The target is a YdhG-like domain-containing protein from unclassified Candidatus Saccharibacteria.

Target sequence: MHPLRPKVENIDEYLKLFPSDTQEKLEQIRTLIKESAPDTTETISYAIPCYKLGKKPVIYFAGYEKHVGIYPLPHNIDEAFEKELSSYVAGKGTLKFMLDQPLPIALIKKVILHKYAEAARNT

Starting minibinder sequence: SKEEHMDKVFQYLLKGQTKKAYEILKQRDDIFEDEYIVFFGVNYGELLSQKKSDKIIDLFKELVKIKKAQ

Modelled complex:
Amino acid sequence: MHPLRPKVENIDEYLKLFPSDTQEKLEQIRTLIKESAPDTTETISYAIPCYKLGKKPVIYFAGYEKHVGIYPLPHNIDEAFEKELSSYVAGKGTLKFMLDQPLPIALIKKVILHKYAEAARNT
Amino acid sequence: SKEEHMDKVFQYLLKGQTKKAYEILKQRDDIFEDEYIVFFGVNYGELLSQKKSDKIIDLFKELVKIKKAQ
């Protein structure tokens, strides 16, 4: 049986599970969320970082051996935005960013803003 | 627990046992479709081909539609 991921209580503890290079990229994502969606709260859900607006999940992210993931894909995006994301889409639920490449900061910020607006619109 | 129920749902879907997956899914009234897809991606995404992962996500989405329709 595959062991469950370590239980952590907060994002600071989660980050310590990873090598420093991975921590740096996870911290970049964390910083972008705090800047772009300031009304959200930091938590751990399903053993990974999650930001919520009230009770509604806005965005999740996680570290892996060779990439970081952002979940879930944004909904109701136009064709131009879909094209920008296309090389990072992993199947039907994941944006996947390889650790051996710099994070596309401006694109990730667009994703965060879009998902934040989606969550805020339904409050 | 919700996490245990989520895991059983996807294990049954992986085995092609869609009816059993649905019976567990029916027990929950706190379903957020995106949460279950996140759970699946986190726990199964590295273990499966992208084609198989997408198929399981599609099956799960269909079950959620059926549950909402009653």
């Amino acid at each position: 049986m595959h062991p469950l991921r370590p239980k952590v209580e907060n994002i600071d503890e989660y980050l310590k599970l990873f090598p420093s290079d991975t921590q740096e990229k996870l911290e970049q994502i964390r910083t972008l969320i705090k800047e772009s969606a300031p009304d959200t709260t930091e938590t751990i859900s399903y053993a990974i970082p999650c930001y919520k607006l009230g009770k509604k999940p806005v965005i999740y992210f996680a570290g892996y051996e060779k990439h970081v993931g952002i979940y879930p894909l944004p909904h109701n995006i136009d064709e131009a935005f879909e094209k920008e994301l296309s090389s990072y889409v992993a199947g039907k639920g994941t944006l996947k960013f390889m650790l051996d490449q710099p994070l596309p900061i401006a694109l990730i910020k667009k994703v965060i803003l879009h998902k934040y607006a989606e969550a805020a619109r339904n409050t | 627990s919700k996490e245990e129920h989520m895991d059983k749902v996807f294990q049954y879907l992986l085995k092609g046992q869609t009816k059993k997956a649905y019976e567990i899914l029916k027990q929950r009234d706190d379903i957020f479709e995106d949460e279950y897809i996140v759970f699946f991606g986190v726990n199964y995404g590295e273990l499966l081909s992208q084609k198989k992962s997408d198929k399981i996500i599609d099956l799960f989405k269909e079950l959620v539609k059926i549950k909402k329709a009653q």

All structures and effects on binding described here are predicted by computation, and none has been measured.

## Variant 1: Glu35→Ser and Asp54→Glu

The binder takes Glu35→Ser in helix 3 and Asp54→Glu in helix 4. Neither original residue has a known partner, because the starting design cannot be placed reliably on the target. The pair is disfavored by the calculation. The variant's placement is just as uncertain, so no contact explains the result, and the two edits cannot be judged separately.

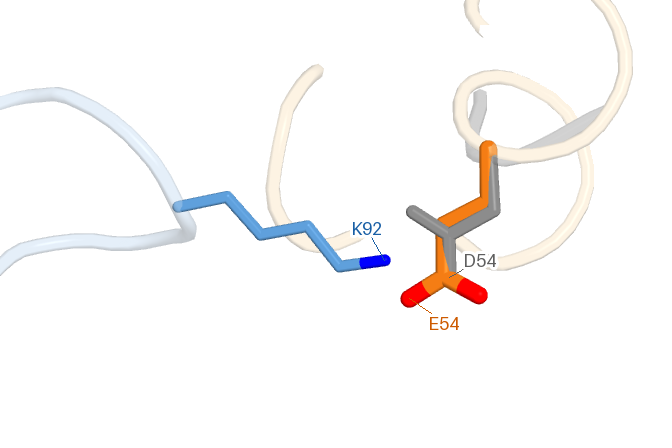
Asp54→Glu near the target's Lys92, with the old binder laid onto the new pose, the old side chain in gray, the new one in orange and target residues in blue. These views use one predicted model apiece and draw its polar contacts as dashes; the text counts only contacts that most of the models share.

## Variant 2: Lys2→Glu

Lys2→Glu reverses a charge at the start of the binder's helix 1, where the lysine has no dependable contacts. The calculation disfavors the edit. The binder still finds no settled position, which leaves the reason open, and the starting sequence remains the best design so far.

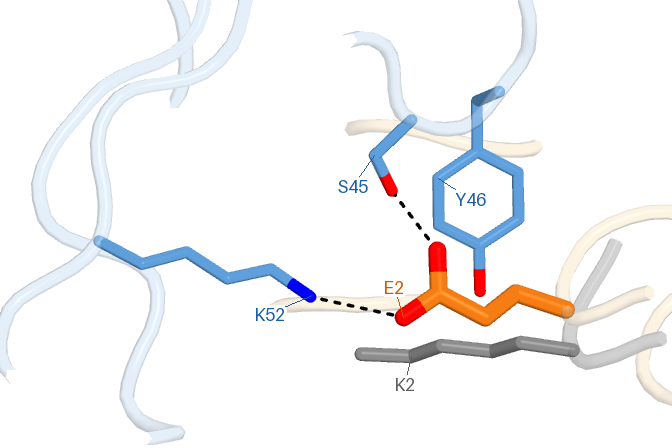
Lys2→Glu with the target's Ser45, Tyr46 and Lys52, the old binder laid onto the new pose.

## Variant 3: Glu35→Trp

Glu35→Trp replaces the binder's unplaced helix 3 carboxylate with a large aromatic ring. This variant is disfavored by the calculation. Tryptophan can anchor an interface when it finds a pocket, but no trustworthy arrangement emerges here, and there are no contacts to interpret.

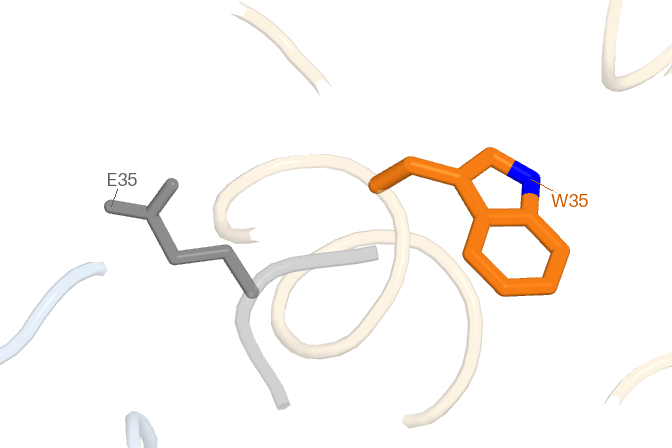
Glu35→Trp, with the old binder laid onto the new pose and no target residue close enough to be drawn.

## Variant 4: Gln50→Arg

In the binder's helix 4, Gln50→Arg puts a longer, positive side chain in place of a neutral amide whose partners are unknown. The calculation is essentially indifferent. Arg50 rests against the target's Gly91, in a loop, but this contact apparently offers too little to matter, and the edit is not kept.

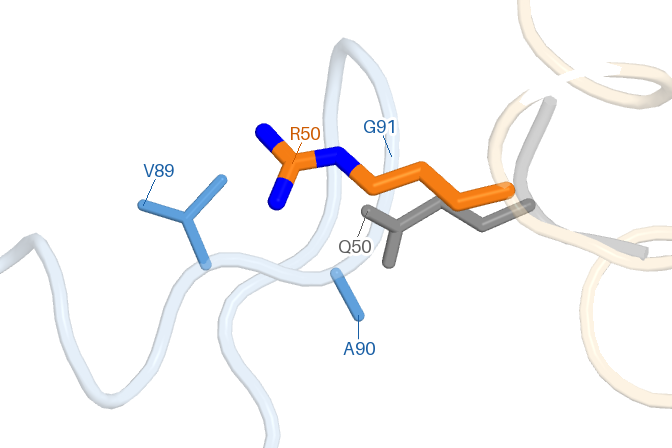
Gln50→Arg beside the target's Val89, Ala90 and Gly91.

## Variant 5: Ile37→Lys

Ile37→Lys exchanges a branched hydrocarbon in the binder's helix 3, as yet without a defined partner, for a flexible, charged chain. The variant comes out about level with the starting design, which stays in place. Lys37 only grazes the target's His75, Lys92 and Gly93, probably too lightly to contribute much.

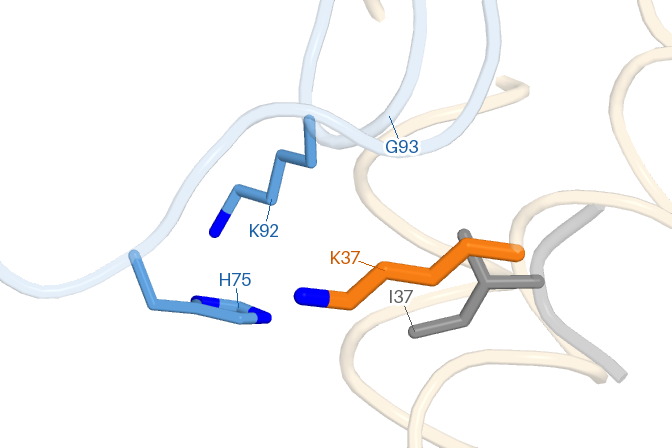
Ile37→Lys with the target's His75, Lys92 and Gly93.

## Variant 6: Val38→Thr

Val38→Thr, also in the binder's helix 3, turns a methyl group into a hydroxyl while preserving the branched shape. The valine has no contacts that can be trusted. The calculation strongly favors this edit, and the variant becomes the best design so far.

The binder now has a defined position, with Thr38 lying against the target's Tyr60 and Tyr71, both in strands. Tyrosines combine a nonpolar ring with a polar tip, so a small side chain of similarly mixed character may suit them. No hydrogen bond from Thr38 is seen, however, and the contacts alone do not explain so large an effect.

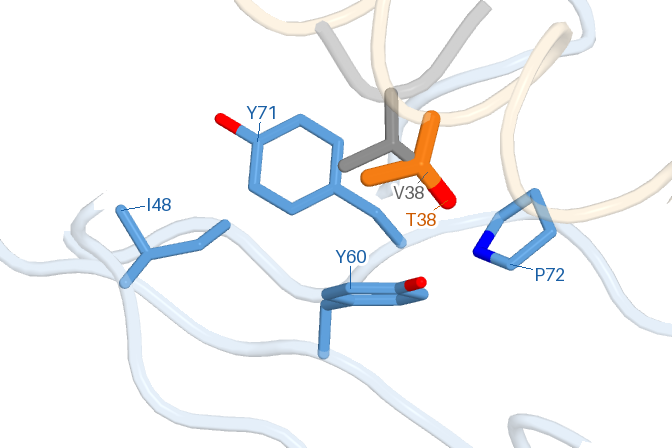
Val38→Thr among the target's Ile48, Tyr60, Tyr71 and Pro72.

## Variant 7: Asn43→Tyr

Asn43→Tyr enlarges a residue in the binder's helix 3 that brushes Met1, His2 and Arg5 at the target's N-terminus. The edit is heavily disfavored by the calculation, and the binder loses its defined placement. Light contact need not mean spare room: the ring may be too bulky for this edge of the interface.

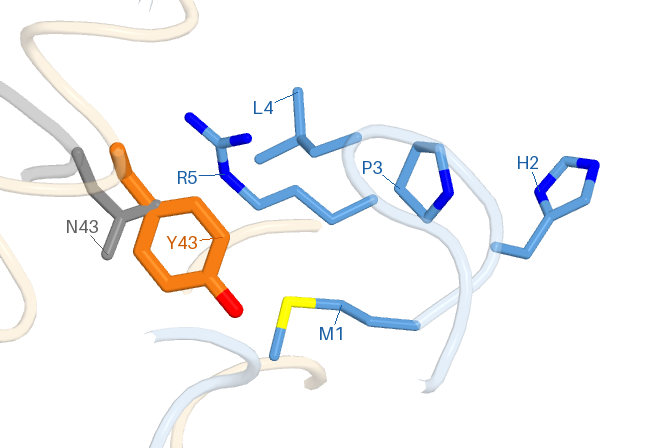
Asn43→Tyr beside the target's Met1, His2, Pro3, Leu4 and Arg5.

## Variant 8: Phe32→Met

Phe32→Met alters the binder's loop before helix 3, where the phenylalanine lies across the target's Lys55, Lys56 and Pro57. The calculation disfavors the variant.

Met32 retains only Lys56. Elsewhere the binder's Asp34, Val42 and Asp54 pick up the target's His75, Ile48 and Gly91, respectively, while its Lys2 leaves the target's Tyr46 and its Ile37 leaves Pro72. A flat ring probably covers the proline and the hydrocarbon stems of the lysines better than a narrow, flexible chain can.

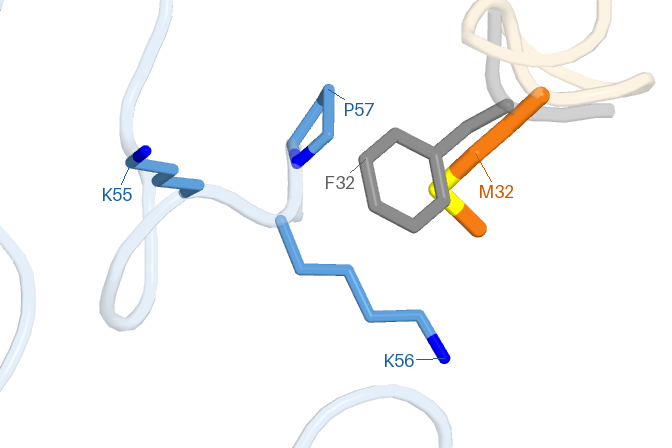
Phe32→Met against the target's Lys55, Lys56 and Pro57.

## Variant 9: Gly41→Lys

Gly41→Lys adds a long side chain to the binder's helix 3, where glycine makes only glancing contact with the target's Tyr71 and Thr94. The edit is neither favored nor disfavored by the calculation, and it is not kept.

Lys41 reaches the target's Tyr71, Lys92 and Gly93. The binder's Asp34, Glu35 and Phe39 also gain contact with the target's His75, Pro57 and Tyr46, respectively. Meanwhile the binder's Lys2 parts from the target's Tyr46, and its Ile37 from Pro72, so gains and losses may roughly cancel.

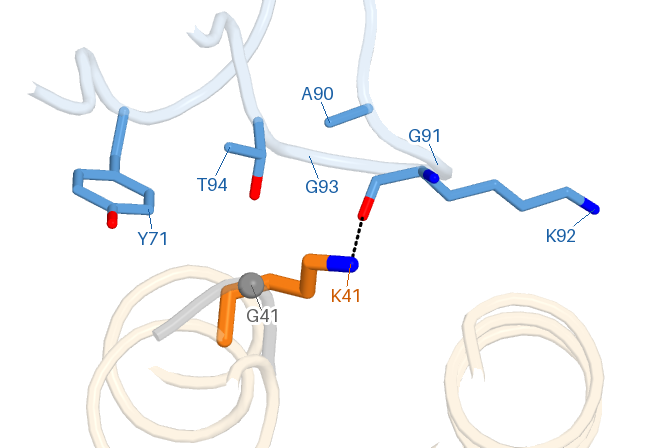
Gly41→Lys with the target's Tyr71 and the stretch from Ala90 to Thr94.

## Variant 10: Glu33→Ser and Phe39→Met

Glu33→Ser and Phe39→Met both fall in the binder's helix 3, and neither original residue touches the target consistently. Together they are strongly disfavored by the calculation. The complex no longer has a reliable arrangement. Lost target contacts do not account for this; one or both residues may instead support the binder's own shape, though the pairing hides which.

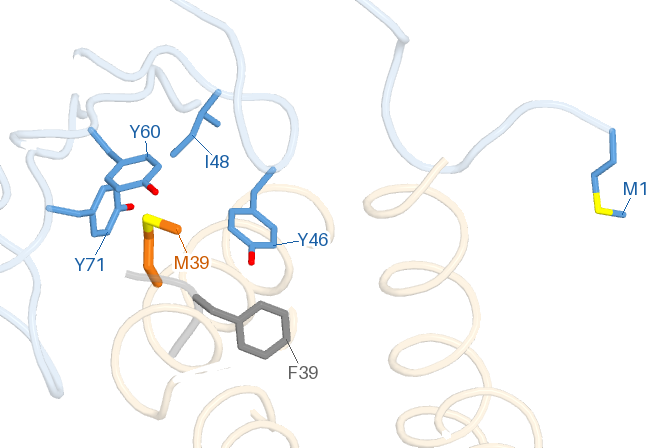
Phe39→Met with the target's Met1, Tyr46, Ile48, Tyr60 and Tyr71.

## Variant 11: Glu35→Leu and Leu47→Ile

This variant combines Glu35→Leu and Leu47→Ile in the binder's helix 3. In the best design so far, Glu35 lies against the target's Tyr46 and hydrogen-bonds to it, while Leu47 touches the target's His2. The calculation disfavors the combination by a wide margin.

Neither new residue can be placed with confidence. Leucine cannot reproduce the glutamate's hydrogen bond, and isoleucine, branched close to the backbone, fits helices somewhat less well than leucine. Either change could be responsible.

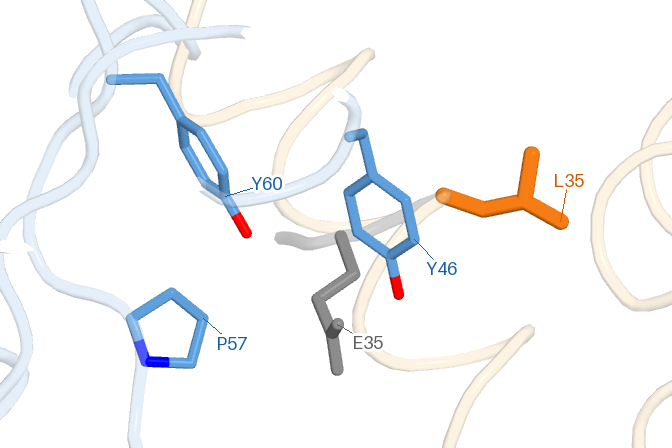
Glu35→Leu with the target's Tyr46, Pro57 and Tyr60, the variant laid onto the earlier design's pose.

## Variant 12: Asn43→His

Asn43→His puts a small, polar ring where the binder's asparagine skims the target's Met1, His2 and Arg5. It is disfavored by the calculation.

His43 forms a hydrogen bond to the backbone of the target's Tyr46, and the binder's Leu47 gains the target's Met1, while the binder's Lys2 loses Tyr46. The new hydrogen bond is evidently not enough. As with tyrosine, a ring may fit this position less comfortably than the compact amide.

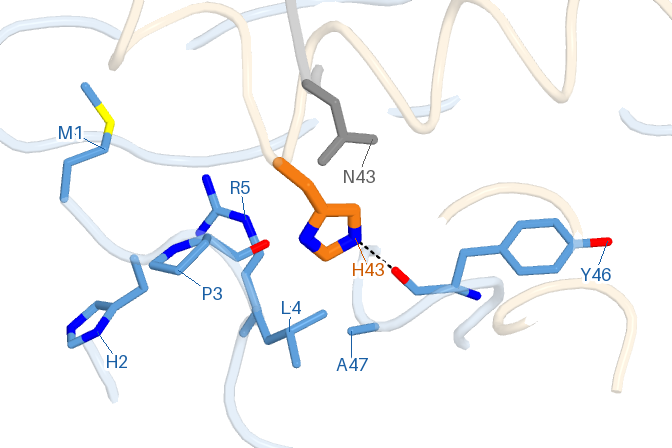
Asn43→His with the target's Met1 through Arg5, Tyr46 and Ala47.

## Variant 13: Val42→Ile and Lys61→Met

The binder receives Val42→Ile in helix 3 and Lys61→Met in helix 4. Val42 sits against the target's Tyr71, whereas Lys61 has no lasting contact with the target. The pair is favored by the calculation, and both edits pass into the best design so far.

Ile42 keeps Tyr71 and extends to the target's Ile48 and Arg5, while its backbone hydrogen-bonds to Arg5. The binder's Asp54 gains the target's Gly91, and its Lys2 loses Tyr46. Met61 still has no steady partner. Fuller nonpolar packing by isoleucine is a plausible explanation, but neither edit is tested alone.

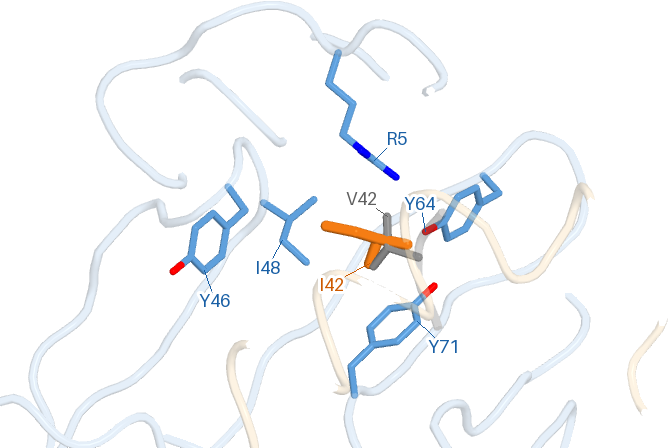
Val42→Ile among the target's Arg5, Tyr46, Ile48, Tyr64 and Tyr71.

## Variant 14: Gly41→Lys

Gly41→Lys returns, now in a binder carrying Ile42 and Met61. The glycine still makes only faint contact with the target's Tyr71 and Thr94. In this setting the calculation favors the edit, and Lys41 joins the best design so far.

The lysine again lies along the target's Tyr71, Lys92 and Gly93, but it now also hydrogen-bonds to the backbone of Lys92, and no contacts are lost elsewhere. These differences may explain the departure from variant 9. A backbone carbonyl can accept a hydrogen bond from lysine even when it belongs to another positively charged residue.

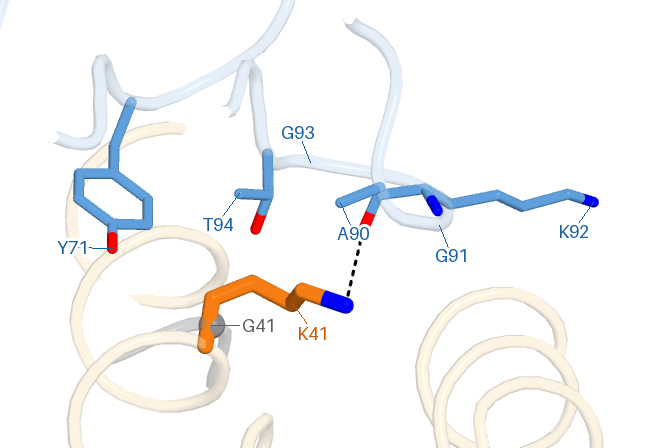
Gly41→Lys alongside the target's Tyr71, Ala90, Gly91, Lys92, Gly93 and Thr94.

## Variant 15: Asp58→Trp

Asp58→Trp replaces a carboxylate in the binder's helix 4 that rests against the target's Lys92 and forms a salt bridge with it. The variant is disfavored by the calculation. Trp58 makes no persistent contact with the target, so the likely cost is a charge pair given up with nothing in return.

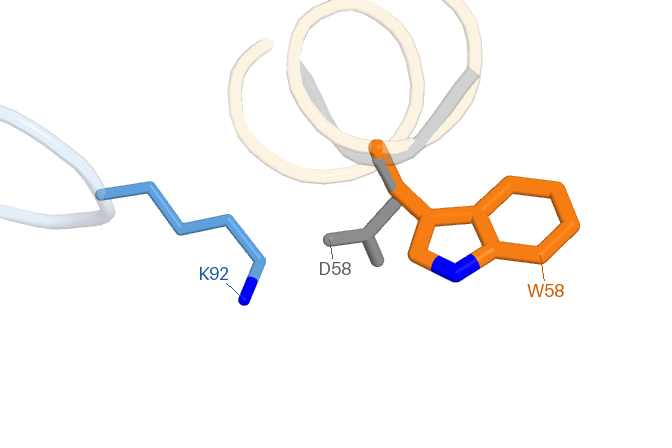
Asp58→Trp near the target's Lys92.

## Variant 16: Asn43→Tyr

Asn43→Tyr is made in the current binder, whose asparagine lightly touches the target's His2, Pro3 and Arg5. The calculation comes down heavily against it.

Tyr43 does find a place against the target's His2 and Tyr46, but the binder's Ile37 loses the target's Pro72. Accommodating the ring may shift helix 3 at the expense of packing farther along. That reading fits all the replacements at position 43, with the smaller histidine costing less than tyrosine.

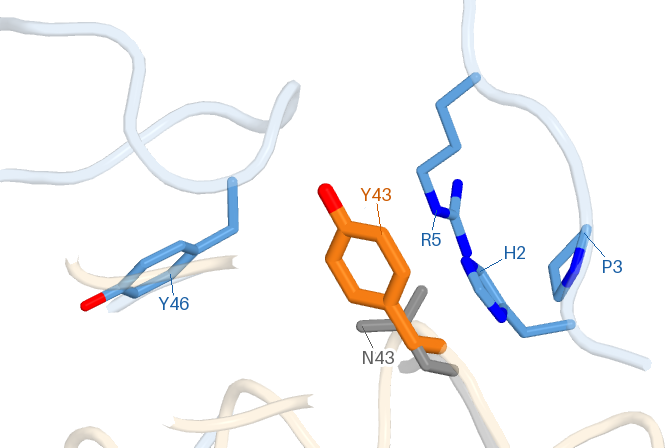
Asn43→Tyr with the target's His2, Pro3, Arg5 and Tyr46.

## The overall best design

Variant 14 is the best overall, carrying Val38→Thr, Gly41→Lys, Val42→Ile and Lys61→Met. The calculation strongly favors it over the starting design, and its predicted interface is well defined.

Final sequence: SKEEHMDKVFQYLLKGQTKKAYEILKQRDDIFEDEYITFFKINYGELLSQKKSDKIIDLFMELVKIKKAQ

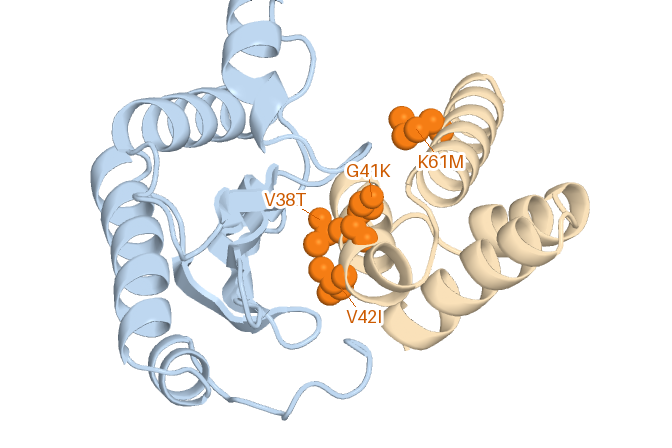
The whole final complex, with the target in pale blue, the binder in pale orange and the side chains that differ from the start as orange spheres.

## What the predictions favor

At the center, the predictions favor a binder helix laid across the target's Ile48, Tyr60 and Tyr71. Small, polar threonine at binder position 38 gives the largest clear advance. Position 41 suits a long hydrogen-bond donor that reaches the backbone of the target's Lys92, though lysine helps only once Ile42 and Met61 are present. Position 42 appears to suit a branched nonpolar side chain, with the caveat that isoleucine arrives together with Met61.

Around this core, the predictions favor an aromatic ring at binder position 32, over the target's Lys55, Lys56 and Pro57, and an acid at position 58, paired with the target's Lys92. The binder's Asp54 and Ile57 also hold that lysine, with Gln50 beside the target's Gly91. The binder's Glu35 hydrogen-bonds to the target's Tyr46, which the binder's Glu3 and Met6 also contact. The binder's Asp34 hydrogen-bonds to the target's His75 and, with Ile37, covers the target's Pro72. These supporting roles rest mainly on the modelled structure.

The calculation argues against rings at binder position 43, where asparagine fares best of the residues tried, and against giving up the ring at 32 or the charge at 58. It also disfavors every variant that replaces Glu35, and the joint replacement of Glu33 and Phe39. Added contacts alone do not secure better predicted binding here, especially when existing ones are displaced.